# Nanobody substitutions at the Q9FT69 interface

Target, a segment of the protein with UniProt accession Q9FT69: LSTWVAHKDCLVLAATGSGKSLCFQIPALLTGKVVVVISPLISLMHDQCLKLSRHKVSACFLGSGQLDNCIEEKAMQGMYQIIYVCPETVVRLIKPLQKLAKTHGIALFAIDEAHCVSKWGHDFRPHYRKLSVLRENFCASNLEFLEYDVPIMALTATATVNVQEDILESLHLSKET

Starting nanobody (VHH): QLQLVETGGGLVKPGGSLRLSCVVSGFTFSSYLMAWVRQAPGKELEWVSSINPSGGRIRYKDSVKGRFTISTDNAKNTLYLQMSSLKPEDTAVYYCARYSKDYHRTMFDYWGQGTQVTVSS

Modelled complex:
């Protein structure tokens, strides 16, 4: 948590069931800004939104699994504190998300199951390799209204050294302070 | 009065089939997205499948795809879940749930009472 307070990217390595989702949920609650979470599976996103709804935290998911056509527009208007998106959808939504960052603020992008970026991992997903666009499109040098780059938090329960290196390289997270 | 009532649960051996029904009243069924959600003993709620009123847009959790079929009969205001090739892992209370049109506070605004499905040899 201290890393995102300092406006820096981080890689979170945490065992399954250790509460690693709190790492991105708490910043949303503390700042009142939107947190965007990238996740690989519709069922994971749906179950997370259901869990948050039971705790009265406003959250939605976007992607091919979302059957309500109005949710995307409402999300881009800042109606949800936590927005879950699949990798291909977040790439499509770069411009609306830039507008959301200007109007409501984005506290961070969380890339859940970040090992999916690596062919060395057990669950490679090619669309995860495209997520480097987040750094490129949400940095202070490219968006005048940003004082700092929007932090990128990568999270995974399982990562060998090769997988960790691939995560940092592919997502451009090996940034010096 | 708004009601969602599930029926069709029971005890079945692995590989068996069951058909769950959810009869709704008190709202215009064709106007709402609907889902089946289940809860195994000691576990959190788990989304299973969703359908829009026309039946043209359907989604399944990967572990049930190919084994479960969600459908509707709008004339009877009834949501169905046809379950086949049942596994012990499918043991749960199955709930019929209606998606809220205003997701600000809750994803599902109305739930049925649930029906127990037990898959055991």
């Amino acid at each position: 948590l201290s890393t995102w307070v300092a406006h820096k990217d981080c890689l979170v390595l945490a065992a399954t069931g250790s509460g690693k989702s709190l790492c991105f949920q708490i910043p949303a609650l503390l700042t009142g800004k939107v947190v965007v979470v990238i996740s690989p599976l519709i069922s994971l996103m749906h179950d997370q939104c259901l869990k948050l709804s039971r705790h009265k935290v406003s959250a939605c998911f976007l992607g091919s699994g979302q059957l309500d056509n109005c949710i995307e527009e409402k999300a881009m208007q800042g109606m949800y504190q936590i927005i879950y998106v699949c990798p291909e959808t977040v790439v499509r939504l770069i411009k609306p998300l830039q507008k959301l960052a200007k109007t409501h603020g984005i506290a961070l992008f969380a890339i859940d199951e970040a090992h999916c970026v690596s062919k060395w991992g057990h669950d490679f997903r090619p669309h995860y390799r495209k997520l480097s666009v987040l750094r490129e499109n949400f940095c202070a040098s490219n968006l005048e209204f940003l004082e700092y780059d929007v932090p990128i938090m990568a999270l995974t329960a399982t990562a060998t050294v090769n997988v960790q290196e691939d995560i940092l390289e592919s997502l451009h997270l090996s940034k010096e302070t | 009065q708004l009601q969602l009532v599930e029926t069709g649960g029971g005890l079945v051996k692995p590989g068996g089939s069951l058909r769950l029904s959810c009869v709704v009243s008190g709202f215009t069924f064709s106007s709402y997205l609907m889902a089946w959600v289940r809860q195994a003993p000691g576990k959190e709620l788990e989304w299973v499948s969703s359908i829009n009123p026309s039946g043209g847009r359907i989604r399944y959790k990967d572990s049930v795809k190919g084994r479960f079929t969600i459908s509707t009969d709008n004339a009877k205001n009834t949501l169905y879940l046809q379950m086949s090739s049942l596994k012990p892992e499918d043991t749960a209370v199955y709930y019929c749930a209606r998606y809220s049109k205003d997701y600000h506070r809750t994803m599902f605004d109305y739930w049925g009472q649930g029906t127990q499905v037990t898959v055991s040899s």

The site combined a helical stretch of the target, including His46, Leu50 and Ser53, with a loop from Ser64 to Asn69 and a patch around Ile71, Met79 and Tyr80. The starting binder met the helical stretch with its framework and CDR3, the loop mainly with CDR1 and CDR2, and the patch with CDR3.

Residues are numbered sequentially along each chain, not by an antibody scheme. Each round modified the template, meaning the best design up to that point. All structures and outcomes here are computed predictions, unverified by measurement.

## Round 1: Y99H

The complex with the binder bearing Y99H was predicted to be far looser than with the template. In CDR3, Tyr99 had rested against the target's His46 and hydrogen-bonded to it. The variant could not be placed reliably, so its contacts were unknown. Histidine is also aromatic and polar, but may have been too short to replace the tyrosine. The starting design remained the template.

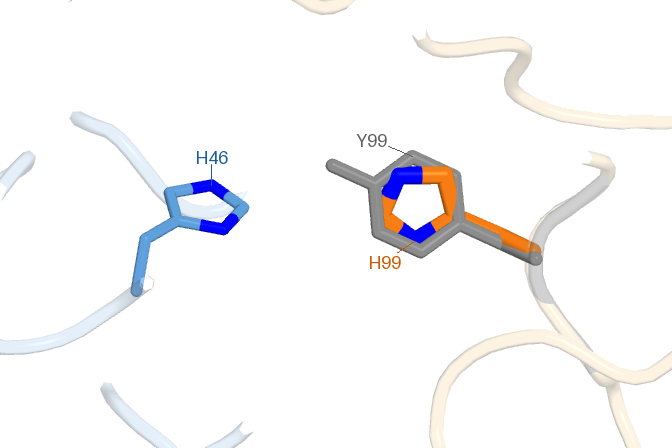
Y99H beside target His46, with the old side chain in gray, the new one in orange and the target in blue. The close-ups each come from a single predicted structure, whose polar contacts are dashed; the text goes by what most predictions agree on, which may be fewer bonds.

## Round 2: Y103V

The bottom line on Y103V was poorer predicted binding. Tyr103 in CDR3 had lain against the target's Asp68, Ile71 and Tyr80. Valine kept Tyr80 and picked up Met79 but lost the others, and binder Thr106 lost its hydrogen bond to target Ser53. A small branched side chain probably covered this patch less well than a ring. Tyr103 was kept.

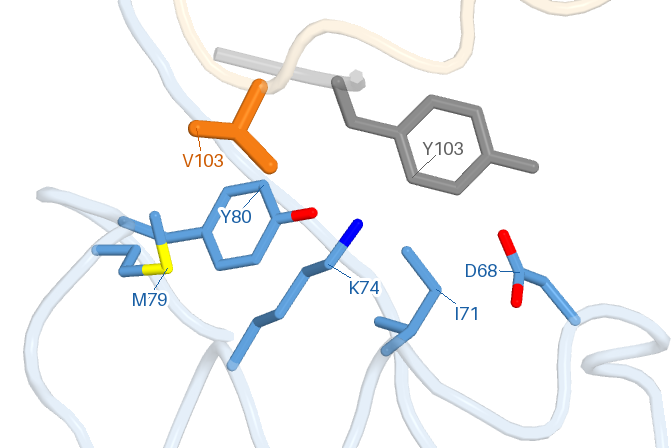
Y103V among target Asp68, Ile71, Lys74, Met79 and Tyr80.

## Round 3: Y99L/Y103V

The binder was modified through Y99L/Y103V, and its computed affinity fell sharply. No dependable binding geometry emerged. Leucine could not supply the side-chain hydrogen bond that Tyr99 had made to target His46, and valine removed the ring beside target Ile71 and Tyr80. The drop exceeded that of Y103V alone, again suggesting a need for Tyr99. The template was unchanged.

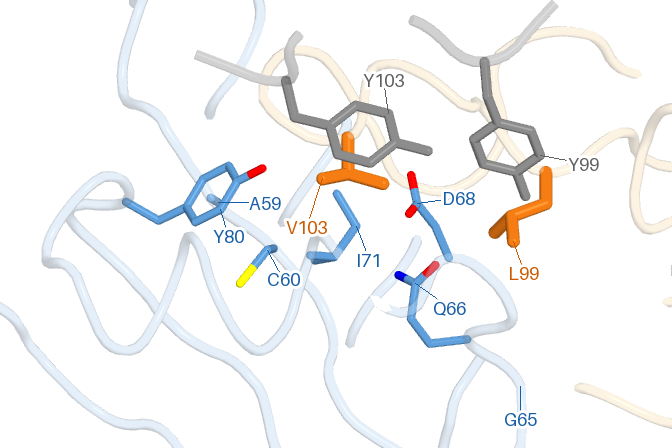
Y99L/Y103V, with target residues including Gln66, Asp68, Ile71 and Tyr80.

## Round 4: L33N/S50N

When L33N/S50N was applied, contact with the target was predicted to strengthen. Leu33 in CDR1 had touched the target's Leu67 and Asp68, whereas Asn33 touched only Leu67. Ser50 in CDR2 had merely grazed target His46 and Leu67, but Asn50 settled against Leu67 and hydrogen-bonded to the backbone of Gly65. Binder Arg59 lost contact with target Leu67.

An amide reaches farther than a serine hydroxyl and suits exposed loop backbone. The new bond was therefore a plausible cause, although neither substitution was tested alone. The pair entered the template.

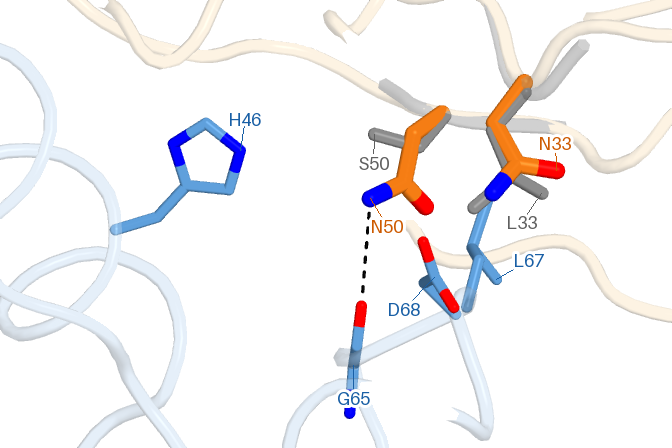
L33N/S50N near target His46, Gly65, Leu67 and Asp68.

## Round 5: N50W

Were N50W adopted, the target would be held far more weakly, according to the prediction. The variant had no trustworthy placement. Tryptophan was probably too bulky for the space beside target Leu67, and unlikely to reproduce the amide's bond to the Gly65 backbone. Asn50 stayed in the template.

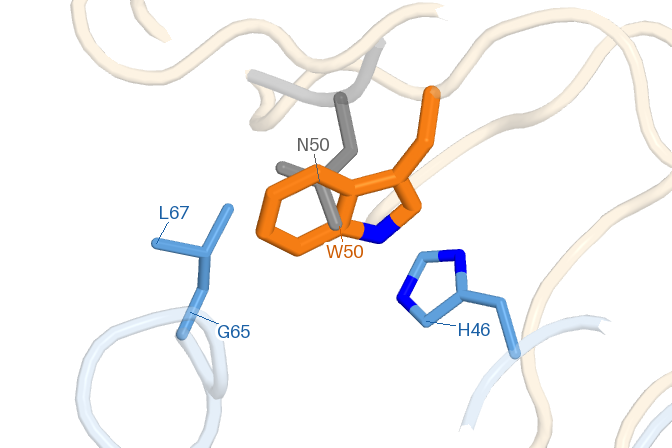
N50W with target His46, Gly65 and Leu67.

## Round 6: R59F

The modelled complex with the binder bearing R59F was about as tight as with the template. Arg59 in CDR2 had lain along the target's Ser64 and Gly65, hydrogen-bonding to the Ser64 backbone. Phenylalanine gave up that bond, kept both neighbours and added Leu67, while some CDR3 contacts shifted. The added nonpolar contact may have offset the lost bond. The substitution was not carried forward.

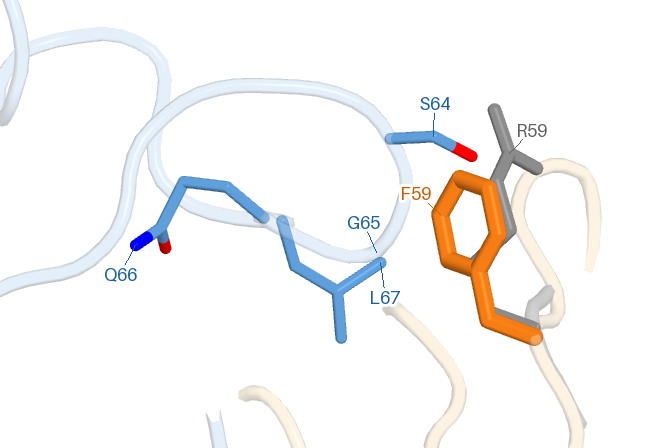
R59F beside target Ser64, Gly65, Gln66 and Leu67.

## Round 7: R59W

For R59W, the verdict was improved predicted binding. Tryptophan also gave up arginine's hydrogen bond while staying against the target's Ser64 and Gly65, but it reached Ile42 in the helical stretch as well. Phenylalanine had not, which suggested that the span of the larger ring mattered more than aromatic character alone. Trp59 joined the template.

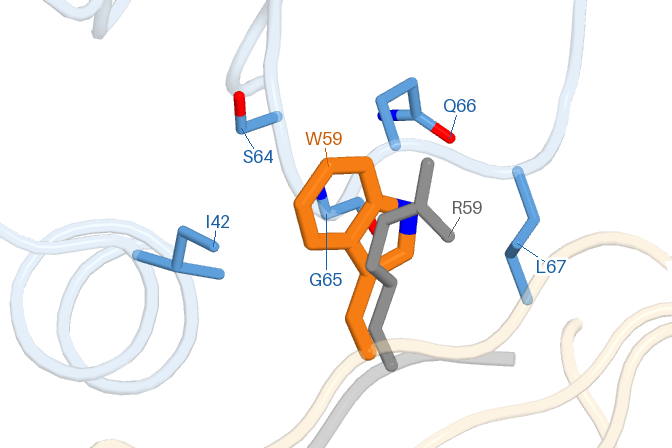
R59W with target Ile42 and residues Ser64 to Leu67.

## Round 8: F108V

With the binder modified through F108V, its expected affinity fell. Phe108 in CDR3 had pressed against the target's His46 and Leu50. Valine lost both and instead made a backbone hydrogen bond to Ser53. Among other shifts, binder Val37 gained contact with target Leu50, while binder Trp47 lost target Ile42 and Ser43. The new contacts apparently did not make up for reduced aromatic cover on the helical stretch. Phe108 was retained.

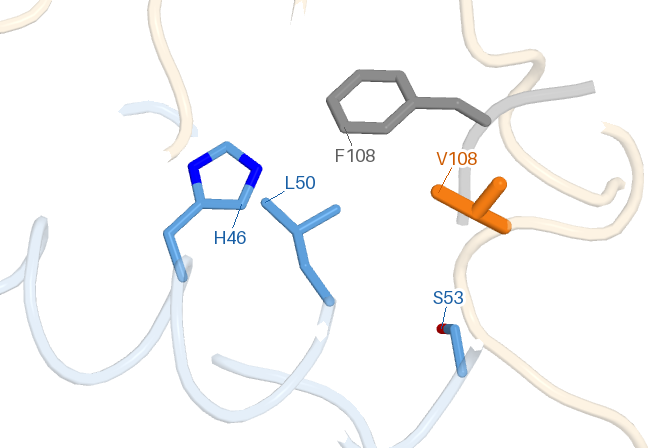
F108V near target His46, Leu50 and Ser53.

## Round 9: W59M/Y103N

Applying W59M/Y103N was expected to weaken contact with the target. Met59 stayed against the target's Ser64 and Gly65 but no longer reached Ile42. In this template, Tyr103 hydrogen-bonded to target Asp68 and lay against Asp68, Ile71, Lys74 and Met79. Asn103 hydrogen-bonded to Asp68 and Tyr80 but fitted closely only against Ile71.

Both positions lost nonpolar contact, which the added hydrogen bonding seemingly could not repay. Their separate shares were unresolved, and neither substitution was kept.

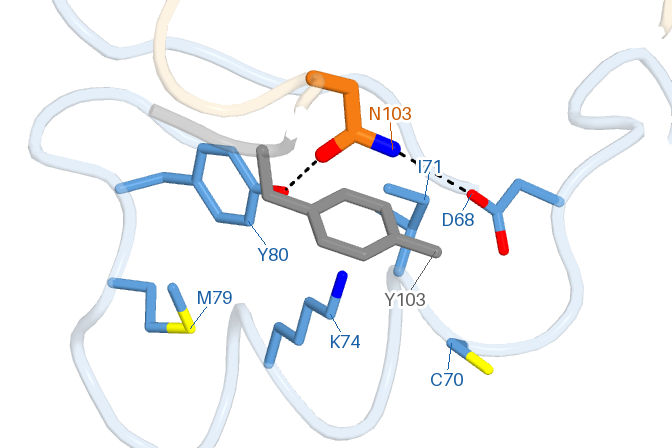
Y103N among target Asp68, Cys70, Ile71, Lys74, Met79 and Tyr80.

## Round 10: M107L/F108K

If M107L/F108K were adopted, the predicted hold on the target would be far weaker. Met107 in CDR3 had nestled among the target's His46, Cys49, Leu50 and Phe61, with a backbone hydrogen bond to Ser53. Binder Phe108 had covered the same helical face.

The variant gave no reliable arrangement to inspect. A lysine charge beside target Leu50 was probably costly, and branched leucine may have fitted less well than flexible methionine, but the two effects could not be separated. The template stood.

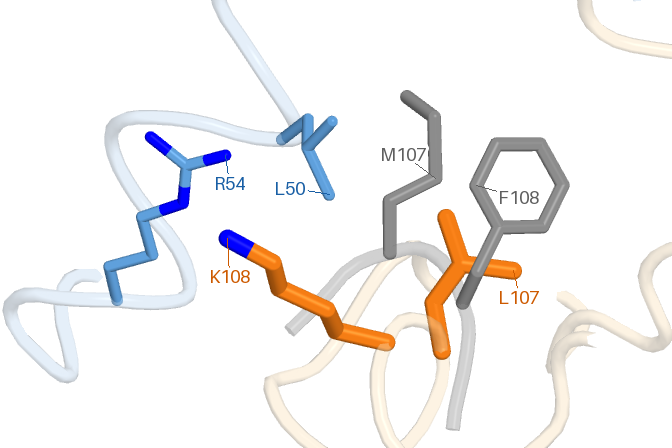
M107L/F108K near target Leu50 and Arg54, with the old binder superimposed on the new pose.

## Round 11: Y103W/H104T

The complex formed with the binder bearing Y103W/H104T was predicted to be tighter than with the template. Trp103 kept target Ile71, left Asp68, Lys74 and Met79, and gained Cys60, Phe61, Gln66 and Tyr80. Next to it in CDR3, His104 had touched target Met79, while Thr104 touched both Met79 and Tyr80.

The broad indole extended onto the target's strand, where nonpolar contact may have outweighed the lost hydrogen bond to Asp68. Threonine could also have contributed, so the credit belonged to the pair. Both entered the template.

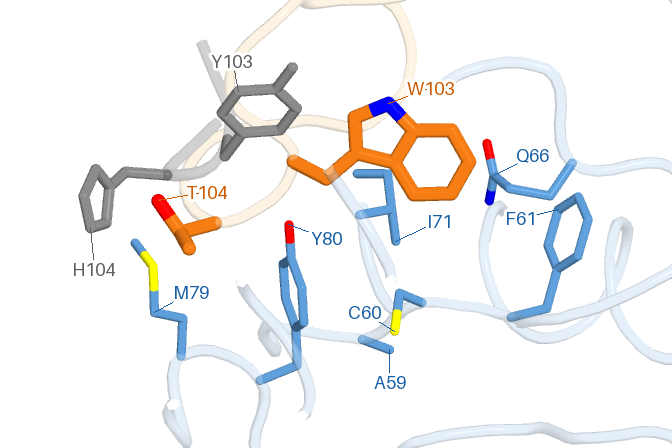
Y103W/H104T, with target residues including Cys60, Phe61, Gln66, Ile71, Met79 and Tyr80.

## Round 12: K101E

The bottom line on K101E was essentially unaffected binding in the prediction. Lys101 in CDR3 had only brushed the target's Lys74, and glutamate did the same. An opposite charge might have been attractive, but no salt bridge formed, probably because the position was too peripheral. The template kept Lys101.

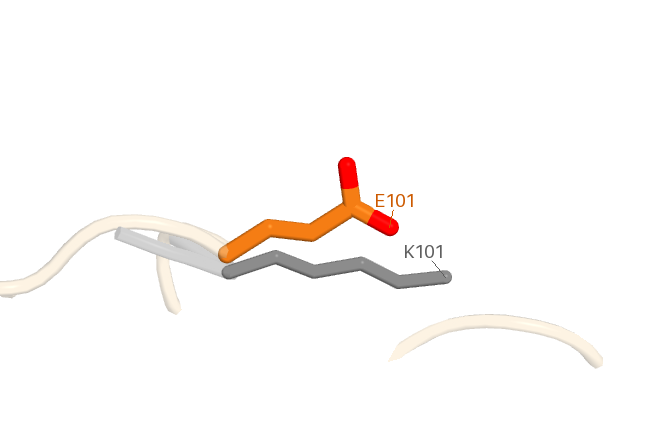
K101E, with no target residue near enough to be drawn.

## Round 13: W103F/F108L

The binder was altered through W103F/F108L, and its modelled affinity fell steeply. Its position on the target was too uncertain to assign contacts. Both substitutions kept hydrophobic character but reduced size, at position 103 beside target Phe61, Ile71 and Tyr80, and at position 108 beside target His46 and Leu50. Shrinking both may have left too little close contact, although neither could be blamed alone. The pair was set aside.

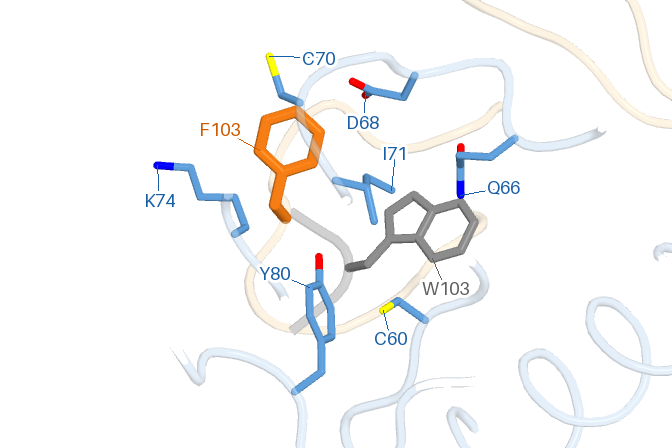
W103F, with target residues including Cys60, Gln66, Ile71 and Tyr80.

## Round 14: R57Y/W103V

When R57Y/W103V was applied, contact with the target was computed to weaken. Arg57 in CDR2 had hydrogen-bonded to the target's Asn69 and the Gln66 backbone while leaning on Leu67. Tyr57 only skimmed Leu67. Of the tryptophan's target partners, Val103 retained just Ile71.

Binder Glu44 gained contact with target Lys51, apparently too little to compensate. Either substitution could have contributed to the decline, and neither was carried forward.

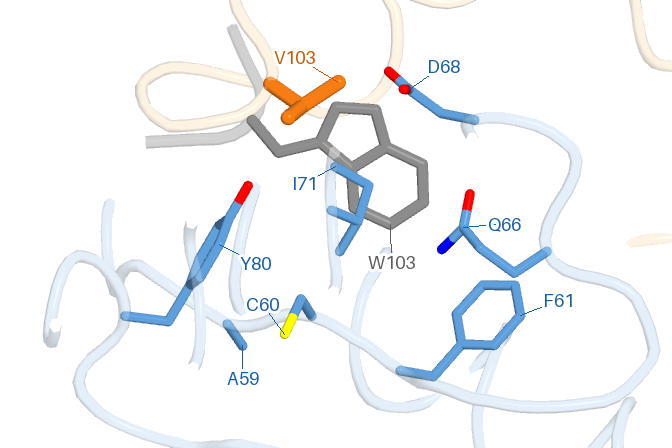
W103V, with target residues including Cys60, Phe61, Gln66, Ile71 and Tyr80.

## Final design

The best design carried L33N/S50N/R59W/Y103W/H104T. It was predicted to bind far better than the start, and its interface was modelled with confidence.

Final sequence: QLQLVETGGGLVKPGGSLRLSCVVSGFTFSSYNMAWVRQAPGKELEWVSNINPSGGRIWYKDSVKGRFTISTDNAKNTLYLQMSSLKPEDTAVYYCARYSKDWTRTMFDYWGQGTQVTVSS

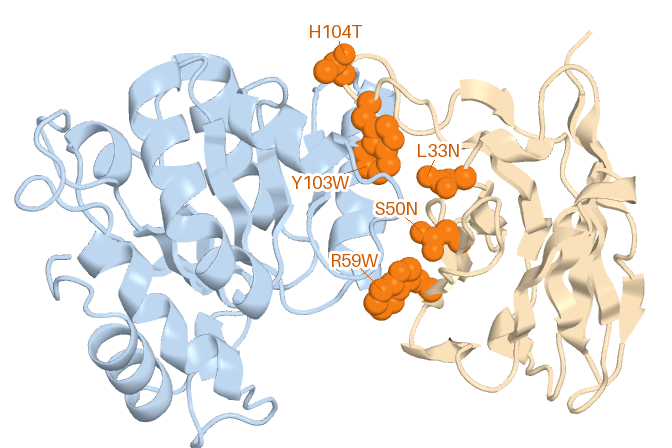
The whole final complex, with the target in pale blue, the binder in pale orange and side chains that differ from the start as orange spheres.

## What this target wants from a binder

On the helical face around target His46 and Leu50, the predictions favored large CDR3 side chains: Tyr99 with its ring and hydrogen bond, and aromatic Phe108. Binder Met107 also sat there, but was never varied alone. Framework Leu45, Trp47 and Trp111 and CDR3 Thr106 completed that side of the interface and went untested.

Along the target's loop, the predictions favored hydrogen-bonding side chains at binder Asn50, introduced with Asn33, and at Arg57, which was replaced only in a pair. At binder position 59 they preferred tryptophan, which bridged the loop and target Ile42. Against target Phe61, Ile71, Met79 and Tyr80, they favored a broad ring at binder position 103, best as tryptophan paired with Thr104.

The changes to avoid, by these predictions, were smaller side chains at binder positions 99, 103 and 108, and a bulky ring at 50. New hydrogen bonds did not rescue variants that gave up aromatic contact, and reversing the charge at peripheral position 101 brought no expected benefit.